# A minibinder for Xylariomycetidae ATP phosphoribosyltransferase

Target sequence: MNTMASAMKRFKLVFFVPPSSLSQCKDAIFAAGAGRYPGPGNYTECCWTSLGTGQFRPGDTAKPHLGKVGEVEQVEEVRVETLCMGEDVVKKAVEALKSAHPYEEPAYEVYKLEDY

Starting binder sequence: MSAAERIRAVIRDEGASDEDKARRLLRILEENPELSEEDEVAQRQAMKVFFRLAKESPKGRELYDRHRYNTLFGQGNPEERIAFAREALEAAQ

Computed backbone of the complex, before any changes:
């Protein structure tokens, strides 16, 4: 059971945020260690962003804050992805994201990366 | 002090546990049932405490899973906050 589980594991953190809150979320996750590549270049604040349109249709039992039951609604959001080196980093980055994000619980996913 | 200022003060109290923060925040929410636009941001910040409490509580995980997707795209409904907060705190106790 003495694995080196936190060492050399790599994760991709992906999340979605309104454009007006993009900078505060990036600052928070970078301060937490996201977006840092090891090596002599010491590249930091690394991420990829894509402005896009999210959509949803509130179901019959929803009480929508935005939109109407049964109708497709569209929301402009930015998809952000960034590398997290190690389990400690991705845990801290997710905590930072939740703290900075405007929503009560943000849309995010953590992908564990294979080492090919 | 406004409800928003009281909420921020609770959140900033680094010495308090999430359960202690949740008790204090629920009281503020219950004492201020009318929502203002200025209070919306602070109330969303308060709700983060209840979502964290639910997610990390053994008894609260089902509640968290049931509600976590209701806040996507800004869909967090102000009218449902007090009920969720009460359930999250009860599950953590």
């Amino acid at each position: 059971m003495n694995t080196m589980a936190s060492a050399m594991k790599r994760f991709k953190l992906v999340f979605f945020v309104p454009p007006s809150s993009l900078s505060q979320c990036k600052d928070a996750i970078f301060a937490a260690g996201a977006g840092r590549y090891p090596g002599p270049g010491n590249y930091t604040e690394c991420c990829w962003t894509s402005l896009g349109t999210g959509q949803f249709r509130p179901g019959d039992t929803a009480k929508p804050h935005l939109g109407k039951v049964g109708e497709v609604e569209q929301v402009e959001e930015v998809r952000v992805e960034t590398l997290c080196m190690g389990e400690d980093v991705v845990k801290k980055a997710v905590e930072a994201l939740k703290s900075a994000h405007p929503y009560e619980e943000p849309a995010y996913e953590v992908y564990k990366l294979e080492d090919y | 002090m406004s409800a928003a200022e009281r909420i921020r003060a609770v959140i900033r109290d680094e010495g308090a546990s999430d359960e202690d923060k949740a008790r204090r925040l629920l009281r503020i929410l219950e004492e201020n049932p009318e929502l203002s636009e200025e209070d919306e941001v602070a109330q969303r910040q308060a709700m983060k405490v209840f979502f964290r409490l639910a997610k990390e509580s053994p008894k609260g995980r089902e509640l968290y899973d049931r509600h976590r997707y209701n806040t996507l795209f800004g869909q967090g409904n102000p009218e449902e906050r007090i009920a969720f907060a009460r359930e999250a705190l009860e599950a953590a106790q």

All structures and effects described here come from computational prediction, and real binding may differ.

## Step 1: R44N + F51R + Y64K + F73L

R44N + F51R + Y64K + F73L is predicted to destabilize the complex greatly. In the starting binder, R44 forms a salt bridge with target E104, F51 rests against target E104 and E105, and Y64 hydrogen-bonds to target E105. Binder loop residue F73 covers target G54, F56 and V75. The variant cannot be placed reliably, and the starting sequence remains the working design.

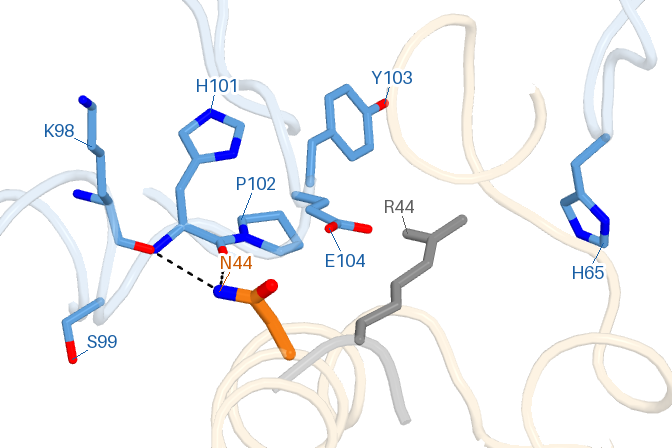
R44N near target Y103 and E104, with the old side chain gray, the new one orange and target residues blue. Only one of the repeated predictions is pictured each time, with dashes for its possible hydrogen bonds; a bond that most other predictions lack is treated as absent in the text.

## Step 2: Q75N + P78H

Q75N + P78H gives a large predicted loss. Binder Q75 lies along the target, hydrogen-bonding to the backbone of its H65 and L66, while P78 in binder helix 5 leans on target H65. Histidine may fit poorly in proline's place, but without a dependable pose the two changes cannot be separated.

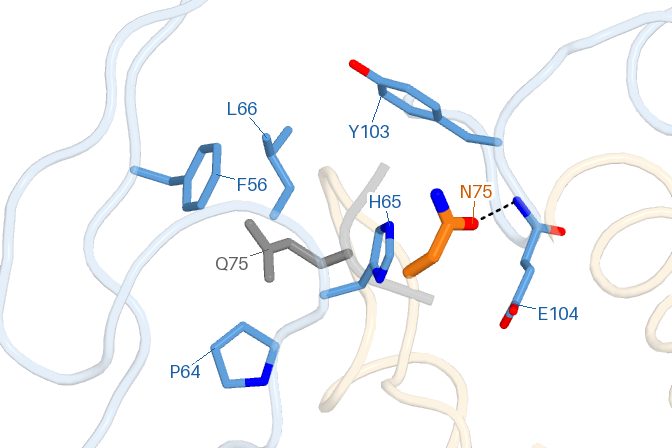
Q75N beside target F56, H65 and L66.

## Step 3: F73L + P78H

With F73L + P78H, the predicted loss is again large, and the binder's position is uncertain. Leucine removes the binder's aromatic ring from target F56, and histidine replaces the rigid proline against target H65. Either could be responsible.

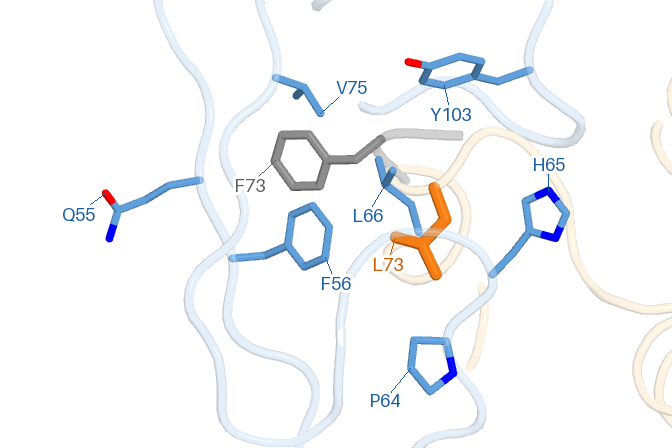
F73L near target Q55, F56 and V75.

## Step 4: M47L + R68M

M47L + R68M is predicted to destabilize the complex severely. Binder M47 sits against target E104, and binder R68 only grazes target E105. No reliable pose emerges, but branched leucine may fit worse than flexible methionine, or the charge lost near the glutamates may matter.

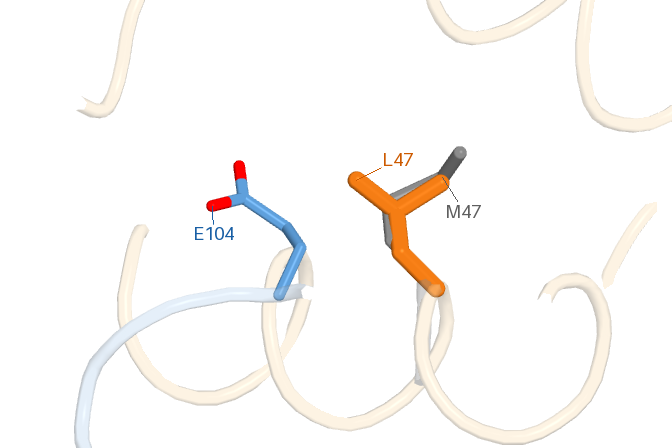
M47L by target E104, overlaid on the earlier design's pose.

## Step 5: F73Y + R81I

F73Y + R81I brings a large predicted loss and no trustworthy placement. Tyrosine keeps the binder's ring, whereas isoleucine cannot reproduce the salt bridge from binder R81 to target E104. That missing charge is the likelier cause.

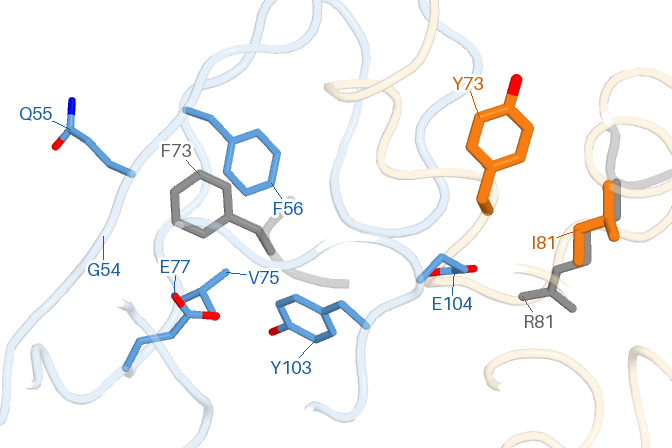
F73Y and R81I with target F56 and E104, overlaid on the earlier design's pose.

## Step 6: F51R + G74M + Q75S

F51R + G74M + Q75S is predicted to destabilize the complex sharply, leaving the pose unresolved. The backbone of binder G74 hydrogen-bonds to target Y103, and methionine may restrict that loop's shape. The binder also gives up its ring against target E104 and E105, and glutamine's reach toward target H65.

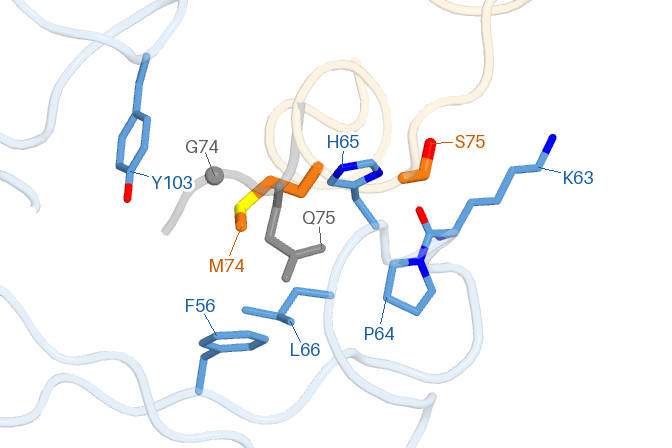
Q75S and G74M near target H65, L66 and Y103, overlaid on the earlier design's pose.

## Step 7: K48Y + P78N

For K48Y + P78N, the prediction is a large loss. Binder K48 hydrogen-bonds to the backbone of target K98, H101 and Y103, where a target helix ends. Lysine's charged amine suits such exposed carbonyls, and tyrosine is probably a poor substitute. The binder's proline against target H65 goes too, and no clear pose remains.

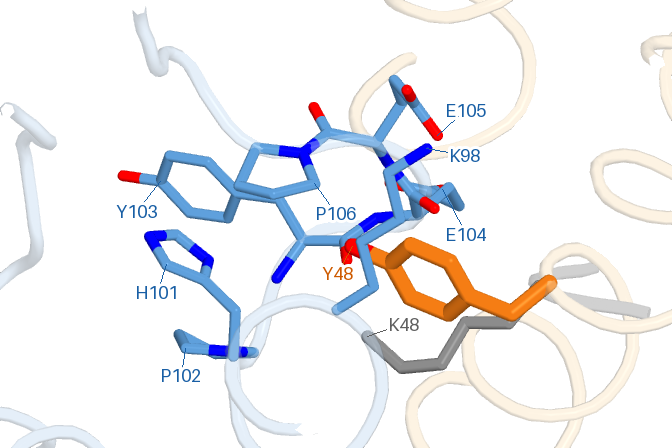
K48Y near target K98, H101 and Y103, overlaid on the earlier design's pose.

## Step 8: L72S + F73L + E80A

L72S + F73L + E80A is predicted to destabilize the complex heavily. All three binder side chains shrink: L72 against target A107, F73 against target F56 and E80 against target K63. Reduced packing may explain why the binder finds no convincing position.

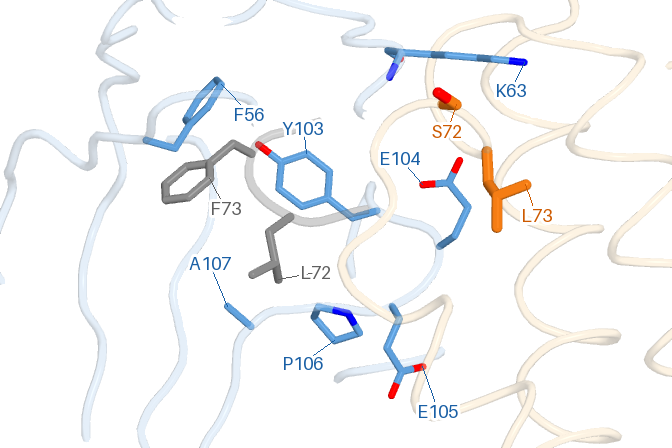
F73L and L72S near target F56 and A107, overlaid on the earlier design's pose.

## Step 9: L72I + F73Y + Q75N + E80Q

L72I + F73Y + Q75N + E80Q is predicted to stabilize the complex and becomes the working design. Binder I72 reaches target P106 as well as A107. Binder Y73 trades contact with target V75 for Q55 and hydrogen-bonds to that residue's backbone.

Binder N75 and Q80 touch the target only lightly, and the bond from binder G74 to target Y103 disappears. The new contacts at binder positions 72 and 73 plausibly outweigh these losses, though no change is isolated. Tyrosine's acceptance here also points toward R81I as the trouble in step 5.

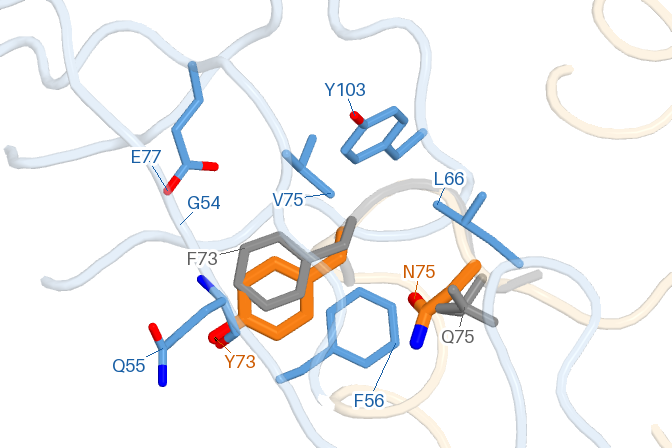
F73Y and Q75N with target G54, Q55, F56 and L66.

## Step 10: F51Y + R68K + Y73K

F51Y + R68K + Y73K yields a large predicted loss, with no reliable pose. Lysine lacks the flat ring that binder Y73 lays over target G54, Q55 and F56. The extra hydroxyl at binder position 51 or the shorter side chain at 68, both near target E105, could also contribute.

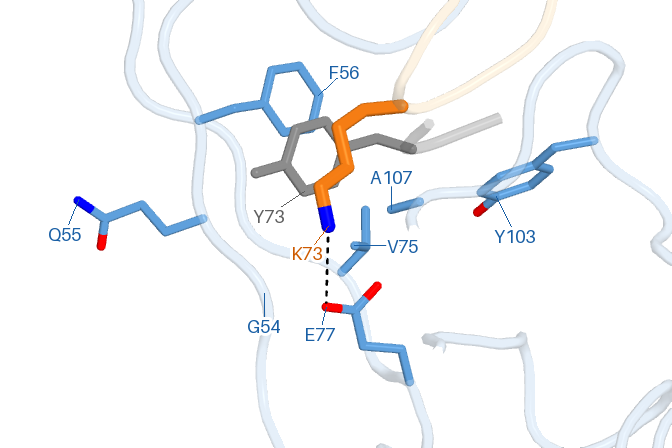
Y73K near target G54, Q55 and F56.

## Step 11: S2T + V41A

S2T + V41A gives a predicted gain, and both changes are carried forward. Neither binder position touches the target consistently, before or after, so the contacts do not explain the result.

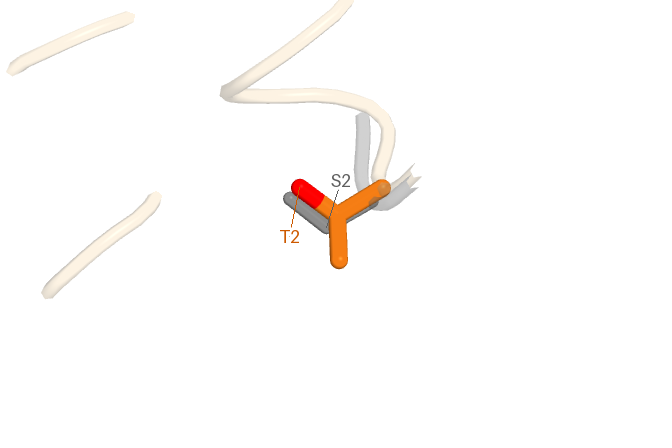
S2T, with no target residue close enough to draw.

## Step 12: F51A + N77Q

F51A + N77Q is predicted to destabilize the complex greatly, and the binder's placement becomes doubtful. Alanine removes the binder's ring from target E104 and E105. This seems more consequential than lengthening binder N77, which only brushes target K63 and H65.

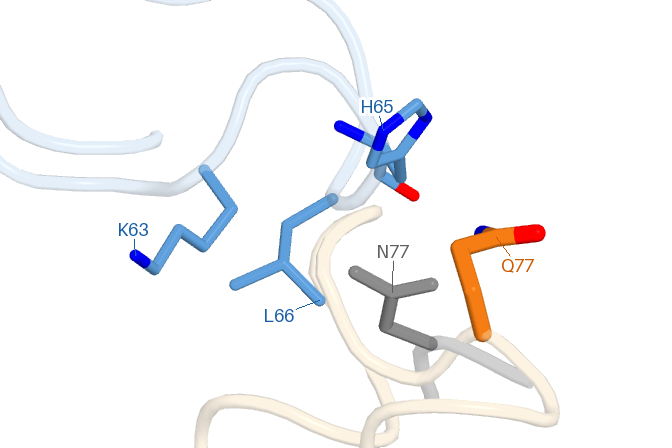
N77Q near target K63 and H65, overlaid on the earlier design's pose.

## Step 13: I72L + R81K

I72L + R81K produces a large predicted loss. Binder K81 keeps the salt bridge to target E104, but binder L72 meets only target A107, losing P106. Binder T71 loses its hydrogen bond to the target E105 backbone, and binder Y73 leaves target G54. Binder N75 moves from target F56 to P64 and H65, bonding to the latter's backbone. Side-chain shape therefore appears to matter even with charge and hydrophobicity preserved, though either change could drive the rearrangement.

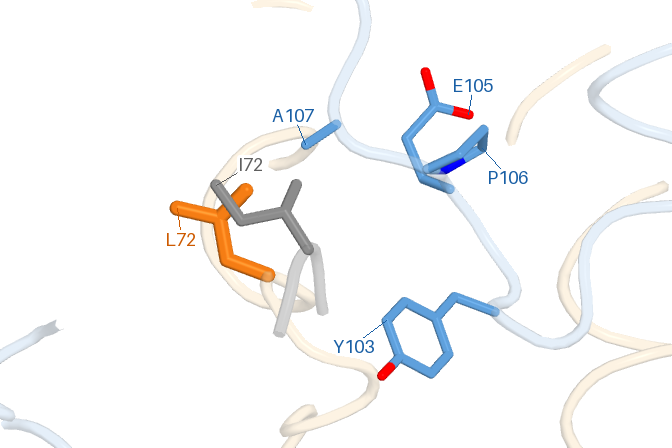
I72L beside target P106 and A107.

## Step 14: R44S + K48F + N75Q

R44S + K48F + N75Q is predicted to destabilize the complex severely, with no credible pose. Binder helix 3 loses both its salt bridge to target E104 and the lysine that now bonds to the backbone of target K98, S99 and H101. These probably matter more than the return to glutamine near target F56.

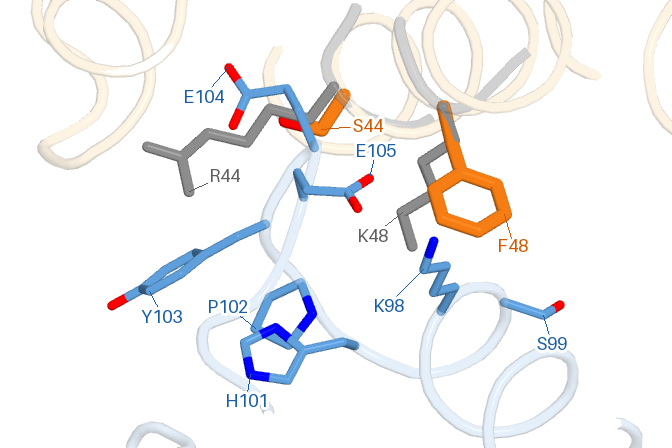
K48F and R44S near target K98, H101 and E104, overlaid on the earlier design's pose.

## Step 15: R44M + K48Q + Y64T + E79D

R44M + K48Q + Y64T + E79D results in a large predicted loss and an unsettled pose. Methionine and glutamine retain long side chains on the binder but lack positive charge near target E104. Threonine is probably too short to keep binder Y64's hydrogen bond to target E105. Binder E79 has no lasting contact to lose.

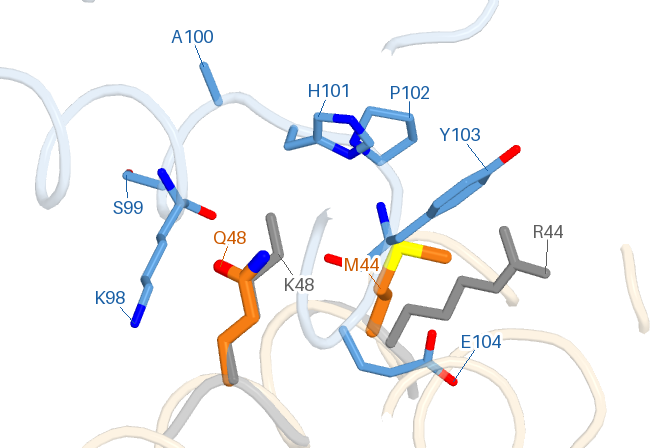
K48Q and R44M near target H101 and E104, overlaid on the earlier design's pose.

## Step 16: R12E + D39E + Q80E

R12E + D39E + Q80E is predicted to stabilize the complex and becomes the working design. Binder Q80 had no consistent contact, whereas the restored glutamate rests against target K63, where opposite charges may help. Binder positions 12 and 39 make no lasting contact, though indirect effects remain possible.

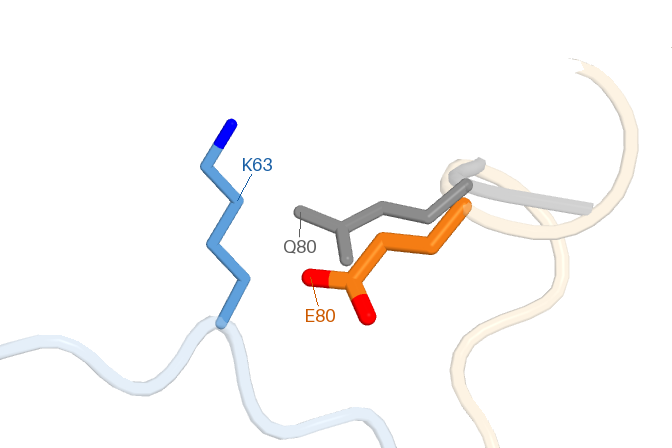
Q80E beside target K63.

## Step 17: Y73L + N75Q

Y73L + N75Q leads to a large predicted loss, with no dependable placement. Leucine removes the binder's ring and hydroxyl from target G54, Q55 and F56, while glutamine lengthens the side chain against target F56 and L66. The ring is the stronger suspect, since every variant lacking it fares badly.

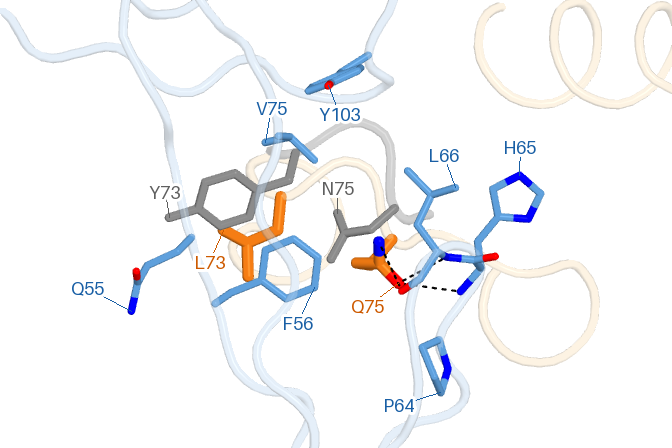
Y73L and N75Q near target Q55, F56 and L66.

## Final design

The best design comes from step 16, with a large predicted gain over the start and a confidently modelled interface. It carries S2T + R12E + D39E + V41A + L72I + F73Y + Q75N.

Final sequence: MTAAERIRAVIEDEGASDEDKARRLLRILEENPELSEEEEAAQRQAMKVFFRLAKESPKGRELYDRHRYNTIYGNGNPEERIAFAREALEAAQ

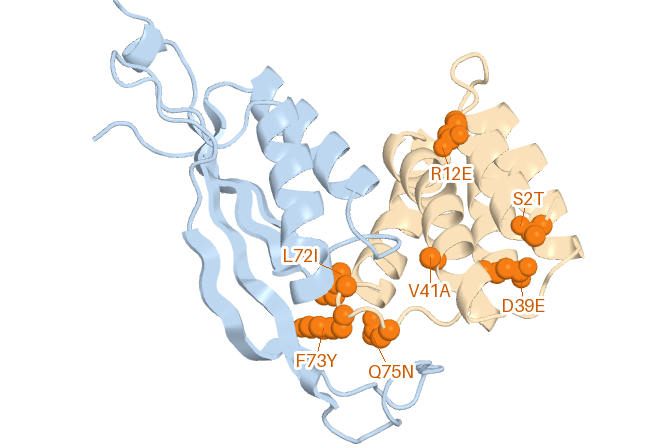
The final complex, with the target pale blue, the binder pale orange and side chains that differ from the start as orange spheres.

## What the target wants from a binder

The predictions favor surrounding target E104 and E105 with positive charge and close packing. Binder R44 and R81 supply salt bridges, M47 and F51 supply packing, and Y64 and T71 supply hydrogen bonds. Binder K48 engages the backbone at the end of the neighboring target helix, and binder K55 bonds to target Y108.

In the binder loop, the favored combination is branched I72 against target P106 and A107, aromatic Y73 over target G54, Q55 and F56, and N75 against target F56 and L66. Binder N77, P78 and acidic E80 meet the target loop at K63 and H65.

The predictions argue against neutralizing binder R44, K48 or R81, removing the rings at 51, 64 or 73, or replacing P78. Even conservative swaps can be costly. Because every change comes bundled with others, these preferences remain inferences.